The target is a PepSY domain-containing protein from Limosilactobacillus: MVSVLGLAGLAGYSAGYLLADRGLSSEQVLRHVINTFEANGEIIGTWIHKHPEKYPYQDSILRVYHGGFRQQVGYEILSYEFFVDRRTGTVVELQLTDSTEAK

The starting design is an 86-residue minibinder: QSAEERRELRLLRRALREFREIAAATGYPPSERPVSVRAVQLSTGEIRDYRLPMTVAVPPPGEKRNSVLFYFNAGDDVYRFEIEIQ

Here is the predicted structure of the unmutated complex.
Amino acid sequence: MVSVLGLAGLAGYSAGYLLADRGLSSEQVLRHVINTFEANGEIIGTWIHKHPEKYPYQDSILRVYHGGFRQQVGYEILSYEFFVDRRTGTVVELQLTDSTEAK
Amino acid sequence: QSAEERRELRLLRRALREFREIAAATGYPPSERPVSVRAVQLSTGEIRDYRLPMTVAVPPPGEKRNSVLFYFNAGDDVYRFEIEIQ
């Protein structure tokens, strides 16, 4: 059953989608990454490129933000490199680049 | 040079050292290029600009004129550093 909320939601979604065609900022993306991963341990350092870059993905090219973060998980400090789609905020790549013992 | 200015320079040096460590840990080698640095104290919104003839370990920009945003905790404050490689 298609509810009345479905029709109103579709109209609002379409109008919002058409008006928000620039995608997320690097700061919004970094906040999203922090919020996504901070439950696993304290985020102790972050960086992100201010502007998106091209990222070949399957049969297309995405615009992604490239950054990294360090996180303390127990007695380890884990360092990650990430690539996040500018339009959706989806983490398209996350790589562990270093792991050291926390002091 | 005032005591306040010396404290600010020590903060900047600490932040850039930590940034080099994070960048190196995420696979990026040092750069020998001069940088412009804008620092914003997030608790107050105060802005400071520096032009530094220093080596900074920064990830290569994907495109020309890209900047790196780096966040540094100093006590209860968070500082946002925007680092632009010339």

The site centres on the target strand running from Glu42 to His49, followed by Lys50 and His51 in a loop, with Arg70 on another strand and Glu27 and Leu30 on a helix. The binder's third strand pairs with this strand, backbone to backbone, while its first helix and fourth strand add side-chain contacts. Nothing here is measured in a lab: both structures and outcomes are computed. Each mutant is made from, and compared with, the best binder so far, called the reference.

We begin with N73K, on the binder's third strand, where Asn73 has no lasting contact with the target. The substitution probably improves binding a great deal, according to the prediction, and this mutant becomes the reference. Lys73 only grazes target Glu42, Ile43 and Ile44, but the binder shifts: its Phe70 settles on target Trp47, while its first helix gives up contacts with target Gly45, Arg70 and Thr97. A positive charge near the acidic Glu42 may favor this seating.

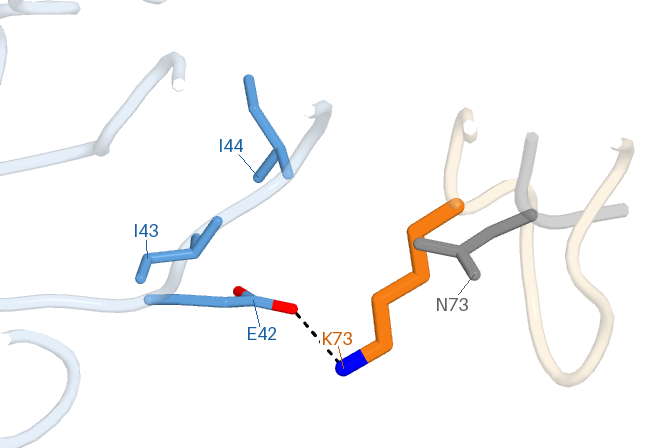
N73K beside target Glu42, Ile43 and Ile44, with the old side chain gray, the new one orange and target residues blue. Here and below, any dashes link polar atoms that lie close in one sampled model; the text goes by what most predictions agree on, which may be fewer bonds.

L69V alters a leucine on the same strand that pairs with the backbone of target Ile48 and leans on Ile48 and Lys50. Judged against the reference, it confers improved predicted binding, and is carried forward with Lys73. Val69 keeps the backbone hydrogen bond but sheds the packing, so the gain may come from valine's preference for strand geometry.

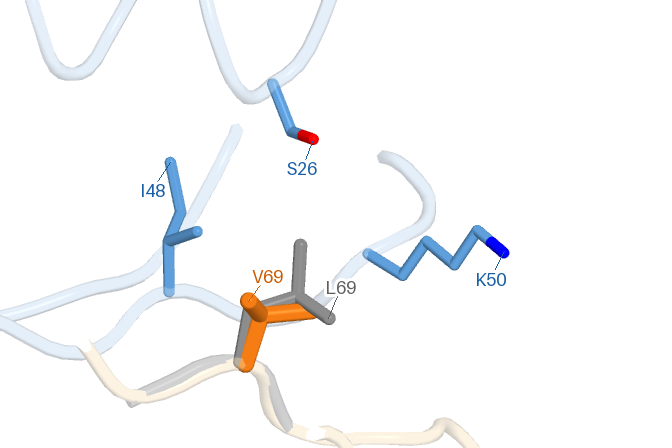
L69V with target Ser26, Ile48 and Lys50.

Next door, V68S replaces a valine resting against target Trp47 and His49. The computed verdict is strongly destabilizing for binding. Ser68 hydrogen-bonds to His49, but that apparently cannot pay for the lost nonpolar cover over the rings.

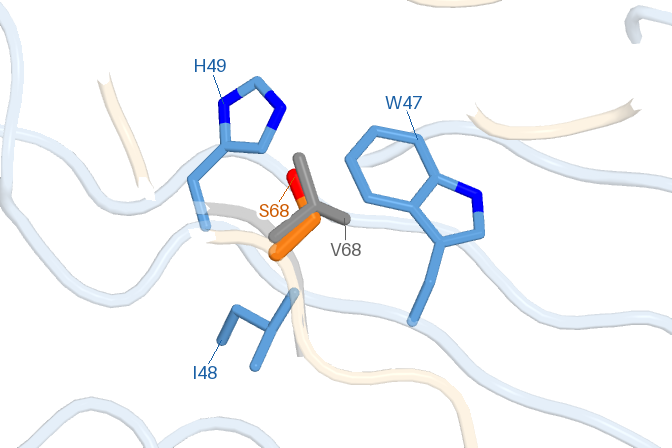
V68S with target Trp47, Ile48 and His49.

F70V shrinks the third-strand phenylalanine that lies against target Trp47. This substitution within the binding region is predicted to disfavor binding. Val70 hardly reaches target Thr46 and Trp47, and binder Asn66 loses contacts with target His49 and the His51 backbone. Valine suits a strand but is probably too short to stand in for the ring.

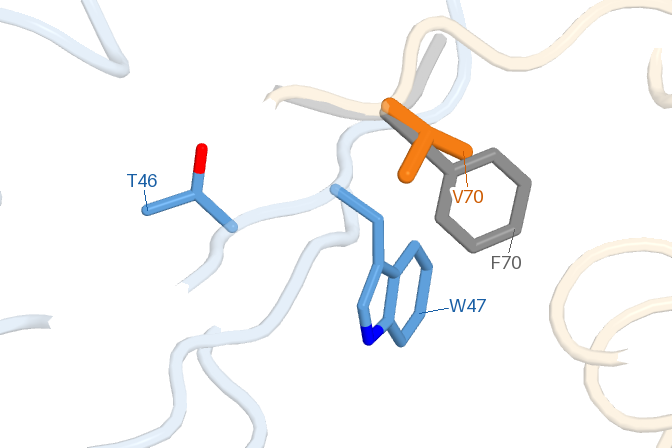
F70V with target Thr46 and Trp47.

On the fourth strand, R80E reverses the charge of an arginine that forms a salt bridge with target Glu27. The consequence is that modelled binding worsens sharply. Glu80 finds no stable partner, and binder Tyr71 also loses its hydrogen bond to Glu27. Repulsion between the acids likely unsettles this side of the interface.

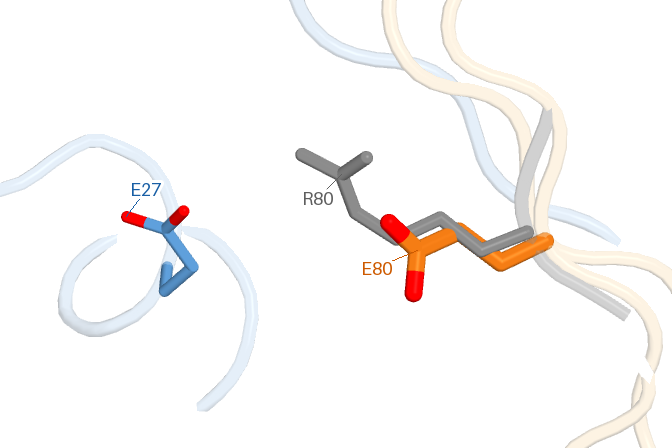
R80E with target Glu27.

F70N returns to the binder's ring on target Trp47, this time with a small polar amide. The calculation suggests much poorer binding. Like valine, Asn70 only brushes target Thr46 and Trp47, and the same contacts of binder Asn66 disappear. The heavier penalty plausibly reflects losing hydrophobic character as well as reach.

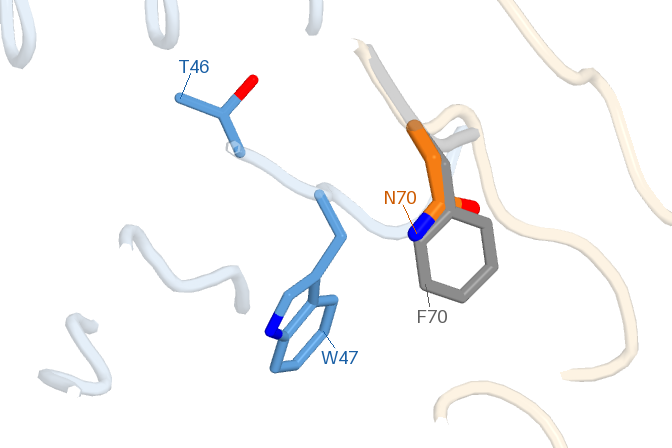
F70N with target Thr46 and Trp47.

S36L falls on the binder's first strand, where the serine makes no persistent target contact. It is predicted to make essentially no difference to binding, and the reference keeps Ser36. The leucine does not engage the target either, presumably because the position lies outside the interface.

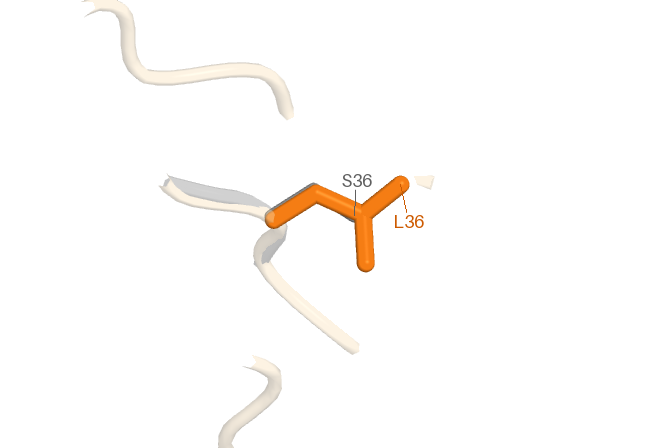
S36L, with the old binder laid onto the new pose and no target residue near enough to draw.

In the first helix, R14M removes a positive charge that sits close to another, target Arg70. Relative to the reference, it confers diminished predicted binding. Met14 has no regular contact with the target. One would expect relief from separating like charges, and the contacts do not explain the loss.

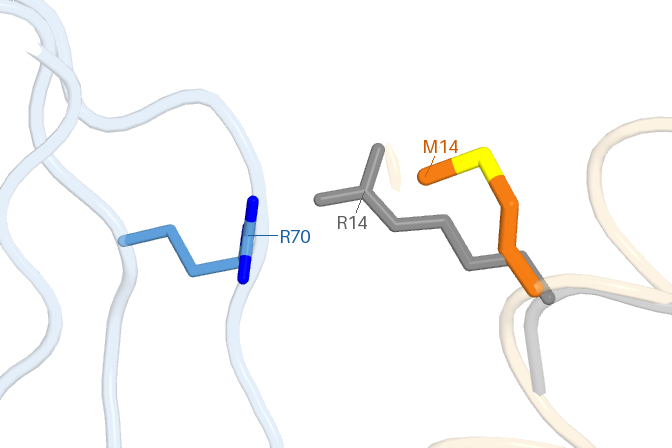
R14M with target Arg70.

E82G strips the side chain from a fourth-strand glutamate that lies along target Lys50 and forms a salt bridge with it. The change is computed to be severely destabilizing for binding. Gly82 offers Lys50 nothing, and binder Asn66 again slips from target His49 and the His51 backbone. The lost charge pair is the likely cause, though glycine may also loosen the strand.

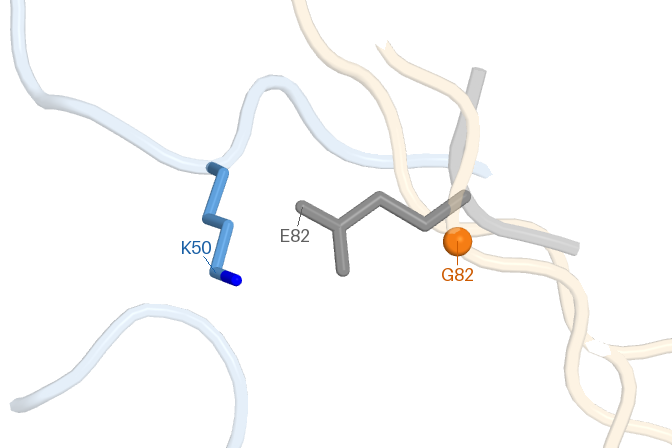
E82G with target Lys50.

K73M replaces a lysine that, in the current reference, forms a salt bridge with target Glu42 and pairs with the backbone of target Ile44. Methionine here is expected to disfavor binding. Met73 keeps neither interaction and merely skims target Ile43 and Ile44. Since the side chains are similar in length, the charge seems to be what secures this end of the strand.

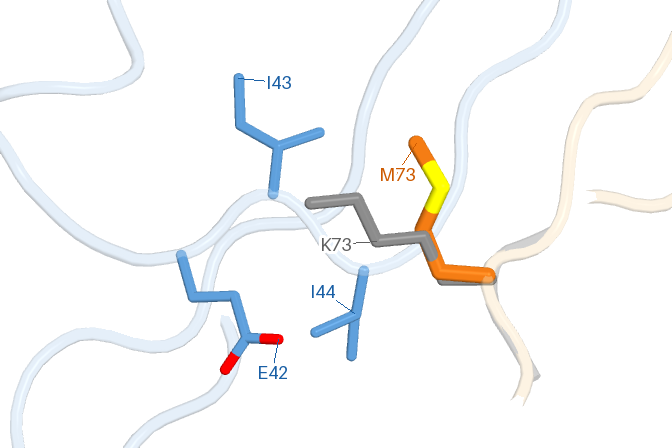
K73M with target Glu42, Ile43 and Ile44.

E82W puts a bulky aromatic in place of the binder's glutamate partner for target Lys50. Predicted binding worsens greatly as a result. The complex cannot be modelled with confidence, so there are no new contacts to read, but the outcome, like that for glycine, fits a need for the acid.

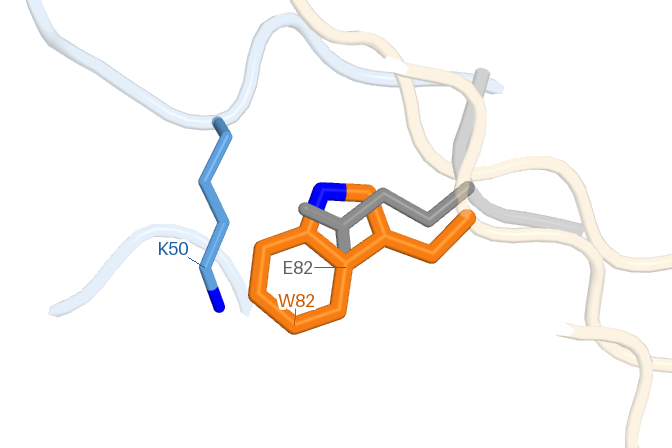
E82W with target Lys50.

K73N restores the starting asparagine in place of the lysine that holds target Glu42 and Ile44, now with Val69 in the binder. The prediction points to far poorer binding. Asn73 makes no sustained contact, and the binder shifts so that its first helix gains contacts with target Gly45, Trp47 and Arg70. Meanwhile binder Val68 leaves target His49, and binder Tyr71 loses its hydrogen bond to target Glu27. Lys73 thus appears to influence how the whole binder sits.

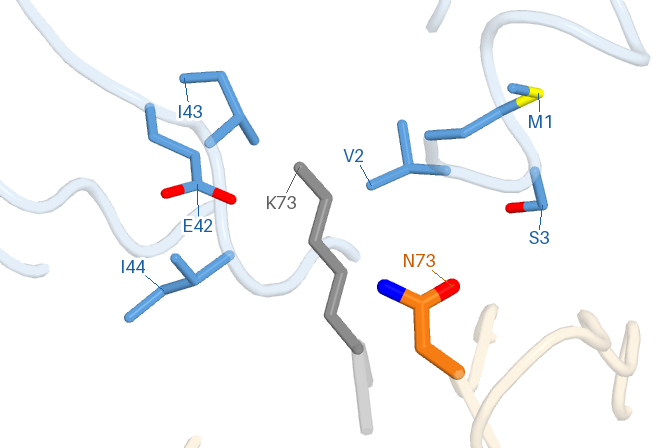
K73N with target Glu42, Ile43 and Ile44, and the target's Met1, Val2 and Ser3.

F70W enlarges the binder's aromatic ring against target Trp47. In the prediction, this impairs binding severely. No reliable arrangement of the complex emerges, so crowding by the larger indole is only a guess. Taken with valine and asparagine, it suggests a space fitted closely to phenylalanine.

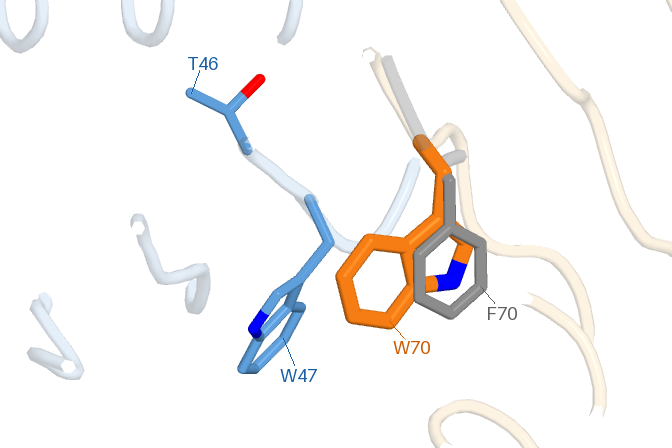
F70W with target Thr46 and Trp47.

N66E is in the loop before the third strand, where Asn66 touches target His49 and His51 and hydrogen-bonds to the His51 backbone. Compared with the reference, it confers weaker computed binding. Glu66 holds none of these contacts, perhaps because a carboxylate prefers solvent and cannot donate a hydrogen bond as the amide can.

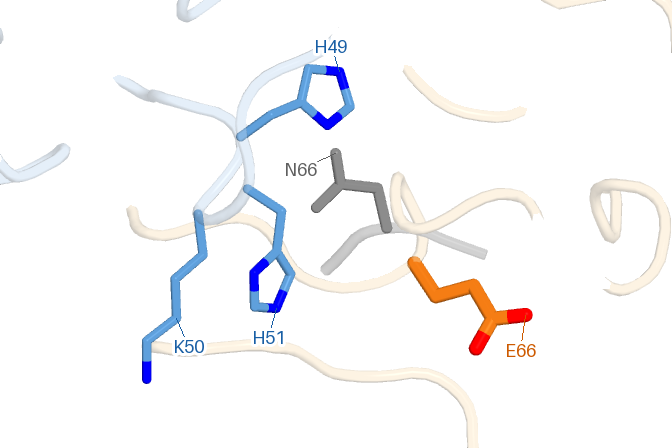
N66E with target His49, Lys50 and His51.

Y79F takes the hydroxyl off a fourth-strand tyrosine that does not steadily touch the target. The predicted verdict is neutral for binding, and the substitution is not kept. Phe79 is equally uninvolved, so the hydroxyl seems to matter little to the interface.

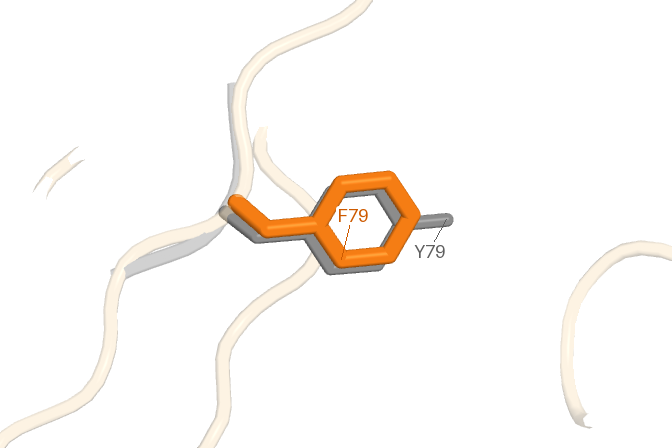
Y79F, with no target residue close enough to be drawn.

N66M puts an uncharged, flexible side chain where the binder's asparagine meets target His49 and His51. It has a roughly neutral influence on modelled binding, and Asn66 stays. Met66 still rests on His49 but lacks the hydrogen bond. That bond therefore looks dispensable, and glutamate's penalty more likely comes from its charge or lost packing.

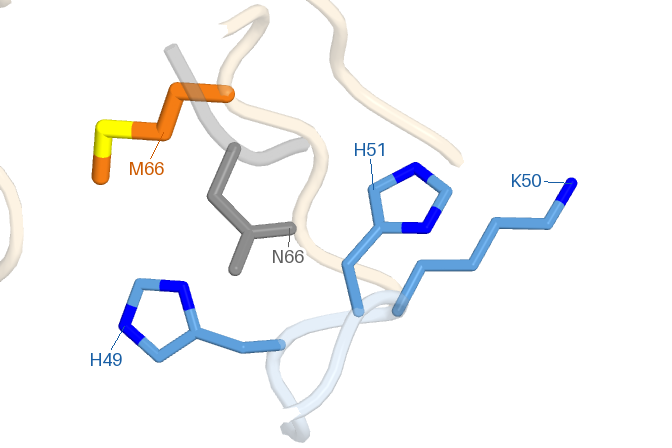
N66M with target His49, Lys50 and His51.

F72E exchanges a third-strand phenylalanine lying over target Gly45 for an acid. The consequence is a large improvement in predicted binding, and this mutant becomes the reference. Glu72 forms a salt bridge with target Arg70. Elsewhere, binder Arg65 pairs with target Glu53 and binder Lys73 closes onto target Ile44, while binder Asn66 releases target His49 and the His51 backbone. Answering the arginine's charge is probably worth more than covering a glycine with a ring.

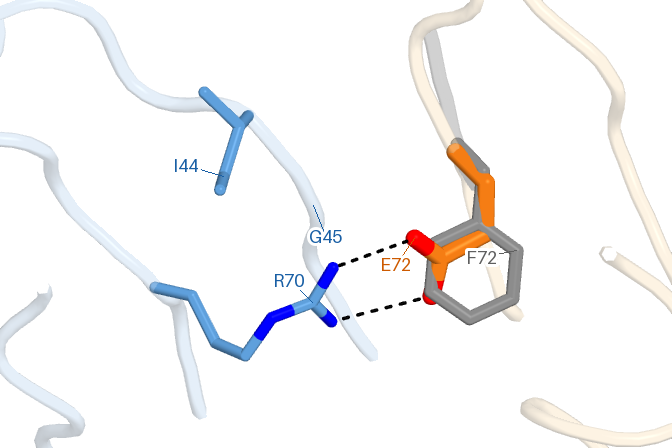
F72E with target Ile44, Gly45 and Arg70.

The best design overall carries L69V, F72E and N73K, has a confidently modelled interface, and is predicted to bind far better than the start: QSAEERRELRLLRRALREFREIAAATGYPPSERPVSVRAVQLSTGEIRDYRLPMTVAVPPPGEKRNSVVFYEKAGDDVYRFEIEIQ

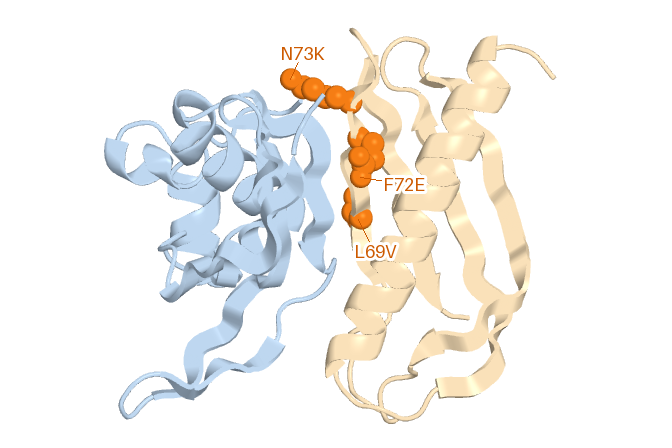
The whole final complex, with the target pale blue, the binder pale orange and side chains that differ from the start as orange spheres.

What the predictions favor against this target is a paired strand with a nonpolar centre and complementary charges around it. Binder Ser67, Val69, Tyr71 and Lys73 hydrogen-bond through their backbones to target Lys50, Ile48, Thr46 and Ile44, respectively, with valine preferred to leucine at position 69. Binder Val68 and Phe70, joined by Ile22, cover target Trp47, and binder Tyr71 reaches target Glu27 and Leu30. Around this centre, the favored binder offers bases at 73 and 80 to target Glu42 and Glu27, and acids at 72 and 82 to target Arg70 and Lys50.

The predictions argue against removing or reversing those charges, against serine at binder position 68 or glutamate at 66, and against going either smaller or larger than phenylalanine at 70. They also prefer arginine to methionine at 14, for reasons that remain unclear. Leucine at 36, methionine at 66 and phenylalanine at 79 are tolerated, but bring no predicted gain.